# Designing a Minibinder Against a GGDEF Domain Protein

The target, a GGDEF domain-containing protein from Burkholderiales: MHFKEANAMRQALLQASVTLRKSQYNAHHDSLTGLPNRTLFHHSIVQNLALCDRNRQELCILFIDLDGFKAVNDALGHAAGDQLLREVSQRIAKACRASDICARLGGDEFAVALIHSDLEHSRMFANQLVERVSQPYLIGGNQAEVSASIGVSHFPSTATDVDTLLHKADHAMYRAKAAGKGRVCTAT

The starting binder, 94 residues long: GADDVRRAREYLAFLRGALKFFQESRANIKMSIKIVKFSMESMGRPDEAGLQYNKNMLKNVKGLIALTQRQQRIWRPKLPEAIAEYRRELAAAN

Predicted starting complex, target first:
Amino acid sequence: MHFKEANAMRQALLQASVTLRKSQYNAHHDSLTGLPNRTLFHHSIVQNLALCDRNRQELCILFIDLDGFKAVNDALGHAAGDQLLREVSQRIAKACRASDICARLGGDEFAVALIHSDLEHSRMFANQLVERVSQPYLIGGNQAEVSASIGVSHFPSTATDVDTLLHKADHAMYRAKAAGKGRVCTAT
Amino acid sequence: GADDVRRAREYLAFLRGALKFFQESRANIKMSIKIVKFSMESMGRPDEAGLQYNKNMLKNVKGLIALTQRQQRIWRPKLPEAIAEYRRELAAAN
Repeated sequence: MHFKEANAMRQALLQASVTLRKSQYNAHHDSLTGLPNRTLFHHSIVQNLALCDRNRQELCILFIDLDGFKAVNDALGHAAGDQLLREVSQRIAKACRASDICARLGGDEFAVALIHSDLEHSRMFANQLVERVSQPYLIGGNQAEVSASIGVSHFPSTATDVDTLLHKADHAMYRAKAAGKGRVCTAT
Repeated sequence: GADDVRRAREYLAFLRGALKFFQESRANIKMSIKIVKFSMESMGRPDEAGLQYNKNMLKNVKGLIALTQRQQRIWRPKLPEAIAEYRRELAAAN
């Protein structure tokens, strides 16, 4: 009985399983920062909102846009911009608790879901986050600075469905930008 | 011999595990496609690259399932054949 072909097939299937597992991880995480991506963030909100609704608990969604990121890319190059995004992601993730969801949605946009959090606590968290993100960065011996504009929406007072919560957080973020940037706006 | 029986049994056990893993992976990828489509609609942002990435993984895992099932069809009859041969070897040695 000839096992050479079986052994070769076993090794090929093992390698394929490793590659497939890595590809599945990459489908849900941002390759630059390692944070959850847009897809995983959205899915996490759907699941946690259902749990919060059942258990009469609250959550807040924060949409975060970096102010001045393009200028950093223009002045210091894309490699420096990428390093800035990694460091911003670390500051945001460090502020979050294990139950919270921190994500990068693409470009200079981030999101946070604060699970079991009321609007008052979430506004305080968002303001502290603006402060932390605004502190200087040292990137390749060059000092860089950005600011953050944050929109906050709250389950259940802002809305009770995922789509409306996300859209209102996004709209509040753009109001923060229009109001002068570097600040937090709460959805209405 | 005994070694052939052991090797055939081990390979079939490996194929069962691989098939289970690939089938579970297919289910997860199908769910990811649904989530990407829903996210694109909900957040109003195109993500055709993410959608295509998941569709390509789905195609690949379907191929791996078919390949694993073909290996099972080839090797399932080889185990009883190996057992029968081993029994003939034992009888001839006595």

The binder began with two helices laid along the target's N-terminal helix, from F3 to H28. Its first helix and the connecting loop continued over target R38, T39, H42 and H43. All structures and binding outcomes here came from computation, with nothing measured experimentally.

Each mutant was built from the parent sequence, meaning the best design so far, and compared with it. Mutations always refer to the binder.

## 1. Y11->F

Binder Y11, in helix 1, rested against target A6, M9 and R10. With Y11->F, the binder was expected to bind about as tightly, and the parent stayed. Phenylalanine kept the same neighbours, suggesting that the hydroxyl contributed little.

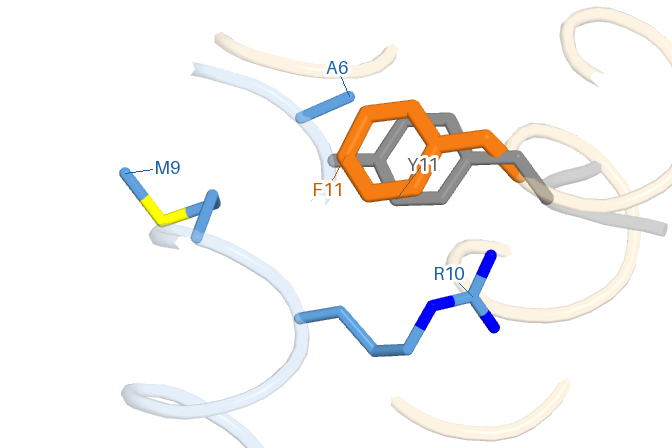
Y11->F beside target A6, M9 and R10, with the old side chain gray, the new one orange and target residues blue. These views use one predicted model apiece and draw its polar contacts as dashes; the discussion ignores those that don't recur across predictions.

## 2. I35->L/M57->F/A82->L

Binder I35, in helix 1, lay against target T39 and H43. In helix 2, M57 met target S23 and Q24, while A82 grazed target M1. Predicted binding deteriorated, so the parent was kept.

L35 retained the old contacts, F57 additionally reached target L20, and L82 brushed target F3. These contacts did not explain the decline, and no single mutation could be blamed.

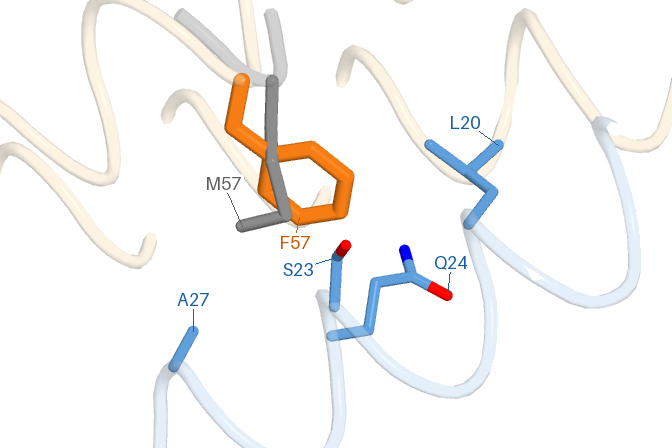
M57->F among target L20, S23, Q24 and A27.

## 3. R7->M

Binder R7, early in helix 1, leaned on target F3. The R7->M mutant's modelled grip was essentially no tighter or looser, and it was set aside. Methionine met the same ring, so this contact probably depended little on arginine's charge.

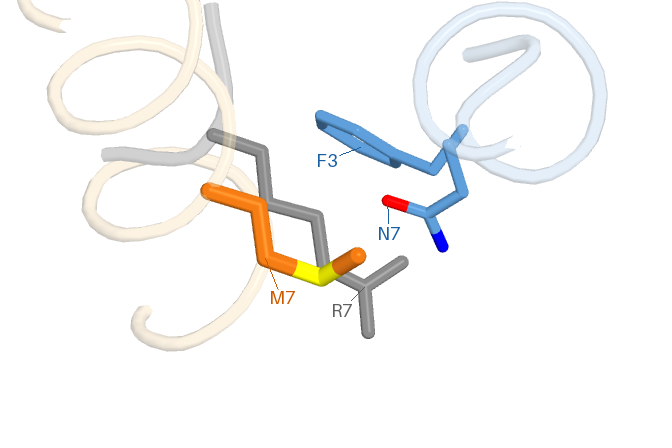
R7->M near target F3 and N7.

## 4. F14->H/M57->N/W75->P

Binder F14, in helix 1, covered target R10, L13 and L14. In helix 2, M57 touched target S23 and Q24, and W75 met target M1, F3 and A6. This mutant was predicted to be a far weaker binder and was discarded.

It could not be placed on the target with confidence, so its contacts were unknown. Polar replacements may have spoiled the nonpolar packing, and proline may have disrupted helix 2, but these effects could not be separated.

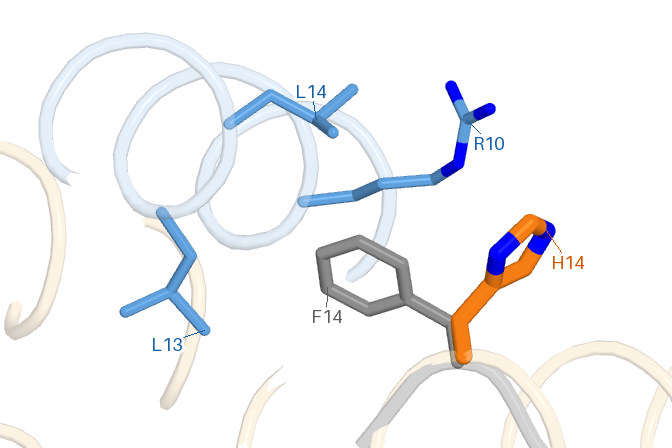
F14->H near target R10, L13 and L14, with the mutant laid onto the earlier design's pose.

## 5. P46->W

Binder P46, in the connecting loop, had no lasting contact with the target. P46->W left the binder about as sticky in the prediction, and the parent remained. Tryptophan found no steady partner either. Nearby contacts shifted, including the loss of binder S42's hydrogen bond to target D163, with little apparent net effect.

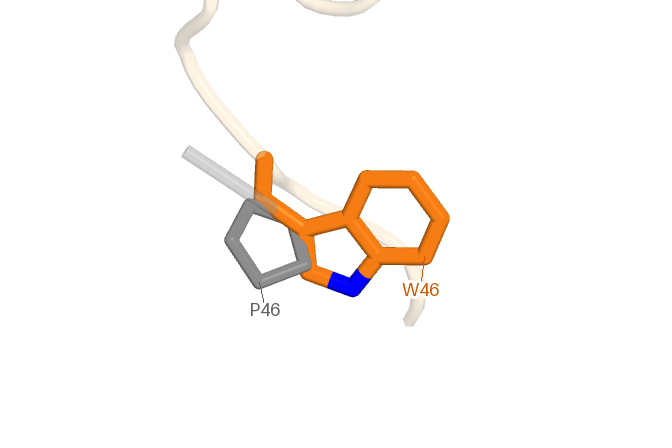
P46->W, with the old binder laid onto the new pose and no target residue close enough to draw.

## 6. L15->I

Binder L15, in helix 1, only skimmed target L13. Introducing L15->I left predicted affinity about unchanged, so it was not adopted. Isoleucine made the same glancing contact, probably too marginal for the side chain's branching to matter.

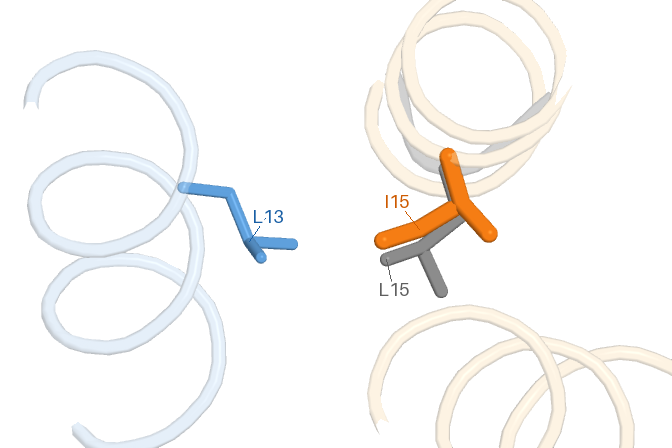
L15->I beside target L13.

## 7. M31->R/R45->Y/N94->Q

Neither binder M31, in helix 1, nor the terminal N94 touched the target consistently. Loop residue R45 formed a salt bridge with target E109 but also lay against the like-charged target R38. With M31->R/R45->Y/N94->Q, the binder was expected to bind more tightly, and this mutant became the parent.

R31 reached target H43, while Q94 stayed clear of the interface. Y45 lay against target R38 and hydrogen-bonded to target E109 and D170. A neutral ring plausibly relieved the repulsion while its hydroxyl served the acids, although the gain could be credited only to the whole set.

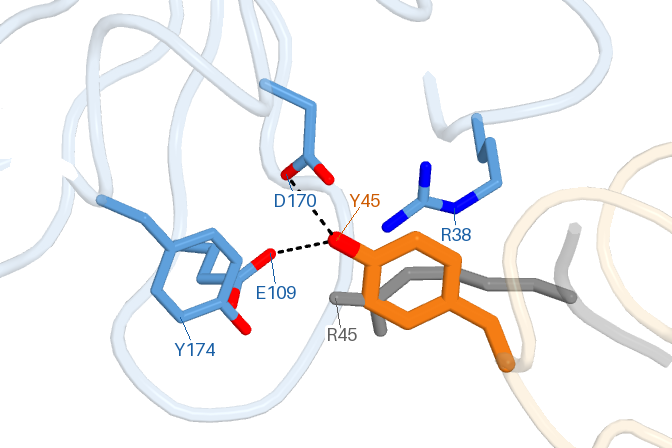
R45->Y among target R38, E109, D170 and Y174.

## 8. S32->D

Binder S32, in helix 1, hydrogen-bonded to target H28. Predicted binding improved with S32->D, which was carried forward.

Aspartate kept the bond and also fitted against target H28 and T39, although binder S25 lost its hydrogen bond to target Q24. The larger side chain probably filled the space better, and a carboxylate is a good acceptor for a histidine NH.

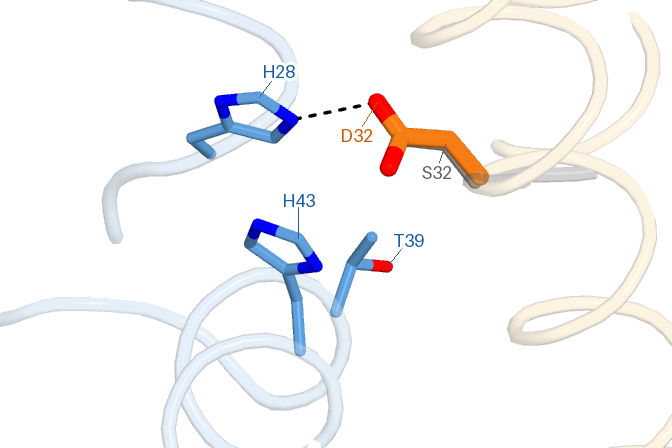
S32->D beside target H28, T39 and H43.

## 9. M57->Y

Binder M57, in helix 2, still rested on target S23 and Q24. The M57->Y mutant's modelled grip was much looser, and methionine was retained.

Tyrosine added packing against target L20 and hydrogen bonds to the backbone of target L20 and Q24. Further along, however, binder F22 lost target S17 and binder W75 lost target H2. A rigid ring may have displaced the helices where flexible methionine fitted. That reading was also consistent with mutant 2, which carried phenylalanine here.

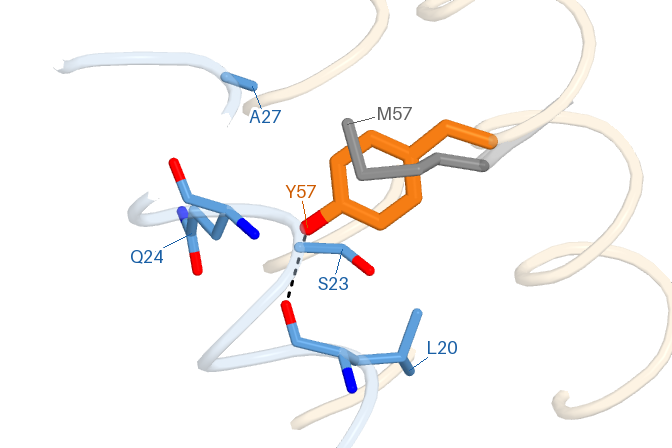
M57->Y among target L20, S23, Q24 and A27.

## 10. S39->W

In the current parent, binder S39, late in helix 1, made only faint contact with target R38. The S39->W mutant was predicted to be the stronger binder and became the new parent.

Tryptophan settled against target R38, F63, L105 and L166 and hydrogen-bonded to target H42. Binder M43 also gained contact with target F63. The indole apparently filled a hydrophobic pocket beyond serine's reach, with its NH available for the polar rim.

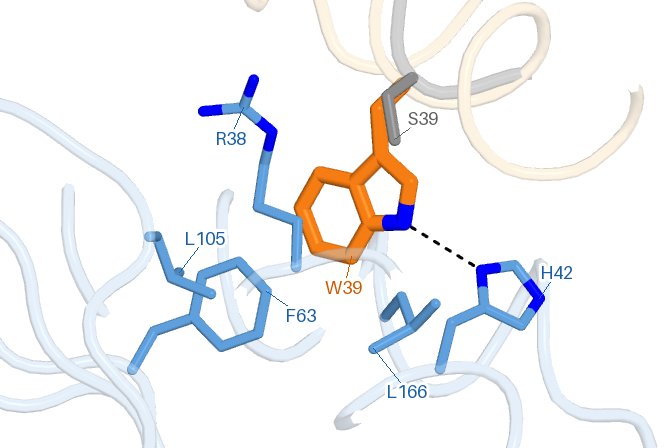
S39->W among target R38, H42, F63, L105 and L166.

## 11. W39->D

Binder W39 now occupied that pocket and bonded to target H42. W39->D made the binder less sticky in the prediction, so tryptophan stayed.

Aspartate touched only target R38. Binder M43 lost target F63, Y45 lost target L105, and D47 lost a salt bridge with target R38. An opposite charge near the arginine seemingly could not replace nonpolar bulk, as both small residues at this position fared worse than tryptophan.

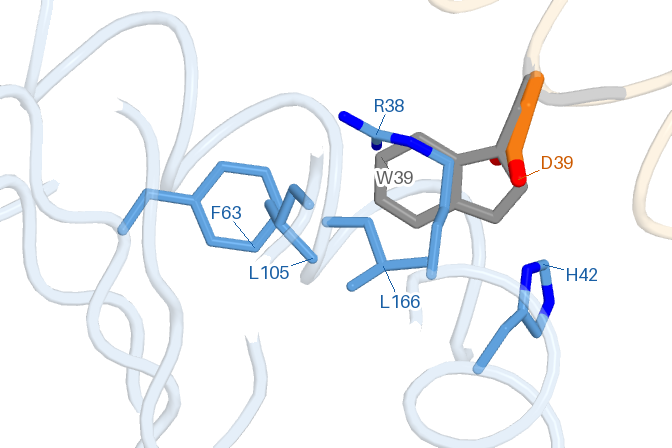
W39->D among target R38, H42, F63, L105 and L166.

## 12. E10->L

Binder E10, in helix 1, lightly brushed target R10. Introducing E10->L left computed affinity much the same, and the parent stood. Leucine made no persistent contact, and the glutamate had probably gained little from the nearby positive charge.

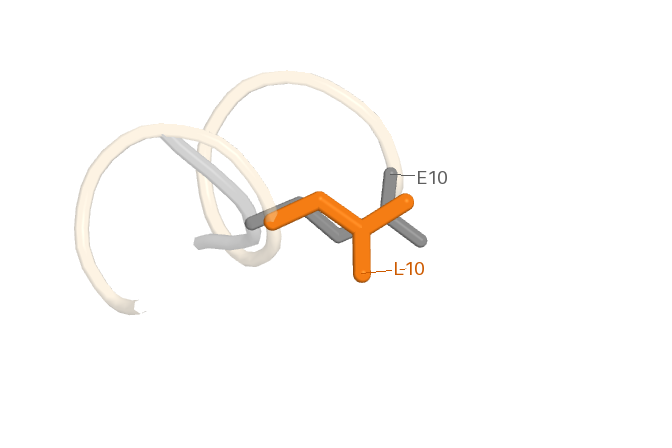
E10->L, with no target residue close enough to draw.

## 13. F21->Y

Binder F21, in helix 1, lay across target S17, L20 and R21. With F21->Y, the binder was expected to bind roughly as tightly, and phenylalanine was kept. Tyrosine held target S17 and L20 but lost R21, and its hydroxyl found no hydrogen bond to the target.

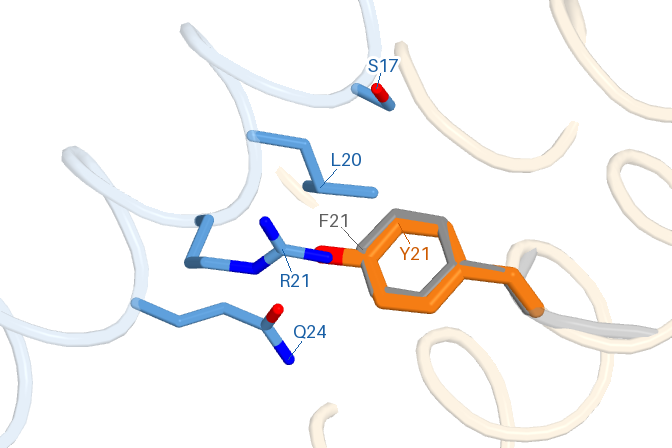
F21->Y near target S17, L20, R21 and Q24.

## 14. D4->H

Binder D4, at the start of helix 1, touched target F3. Predicted binding held steady with D4->H, leaving the parent in place. Histidine met the same ring, suggesting that this edge of the interface was indifferent to the negative charge.

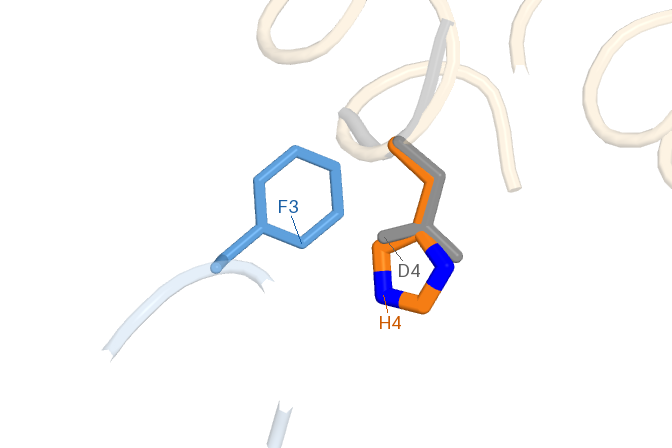
D4->H beside target F3.

## 15. F21->N

Binder F21 still spanned target S17, L20 and R21. The F21->N mutant's modelled grip was about the same as before, and it was not taken forward.

Asparagine had no stable target contact, while binder F38 gained one with target H167. Together with the tyrosine result, this suggested that the ring at position 21 contributed less than its contacts implied.

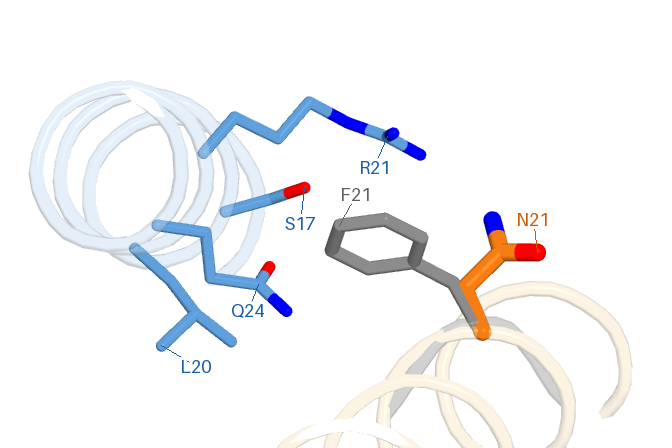
F21->N near target S17, L20, R21 and Q24.

## 16. Y11->F

Binder Y11 still met target A6, M9 and R10 when Y11->F was tried on the current parent. The mutant was predicted to be neither appreciably stronger nor weaker, so tyrosine remained. Phenylalanine again preserved those contacts, making the hydroxyl look dispensable in both backgrounds.

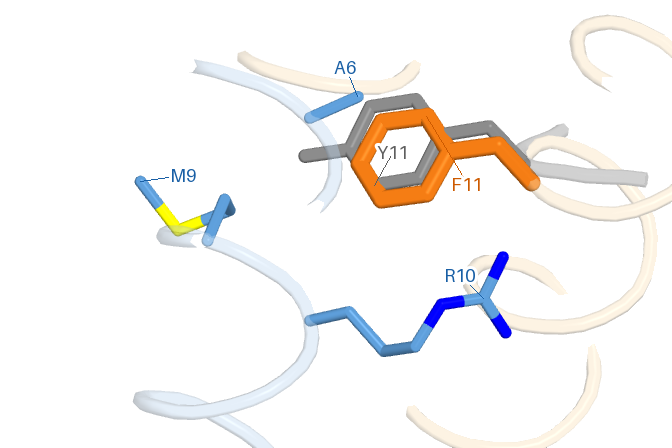
Y11->F beside target A6, M9 and R10.

## What the target wanted from a binder

The best design overall came from mutant 10: GADDVRRAREYLAFLRGALKFFQESRANIKRDIKIVKFWMESMGYPDEAGLQYNKNMLKNVKGLIALTQRQQRIWRPKLPEAIAEYRRELAAAQ

It carried M31->R/S32->D/S39->W/R45->Y/N94->Q and was predicted to bind far better than the start, with a confidently modelled interface.

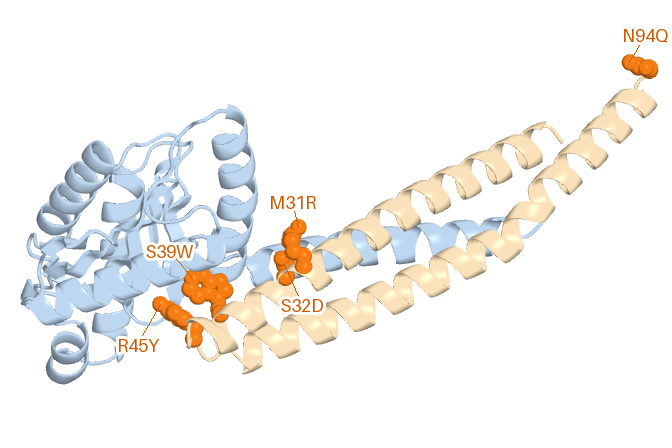
The whole final complex, with the target pale blue, the binder pale orange and side chains that differ from the start as orange spheres.

The predictions favored tryptophan at binder position 39, filling the pocket of target F63, L105 and L166 with M43 alongside. They also favored aspartate at 32, facing target H28 and T39. Tyrosine at 45, by target R38 and E109, and arginine at 31, by target H43, were supported only as part of a set.

Along the target's N-terminal helix, the predictions favored flexible methionine over tyrosine at binder position 57. The aromatic binder residues F14, F22, Y53 and W75 also lined this helix, though none was tested alone. Binder positions 4, 7, 10, 11, 15, 21 and 46 tolerated the substitutions tried, without predicted gain.

The predictions argued against small side chains at 39, a bulky ring at 57, and the combination of polar residues at 14 and 57 with proline at 75. Extra contacts alone were an unreliable guide, since filling a pocket raised predicted affinity while a ring at 57 added contacts and lowered it.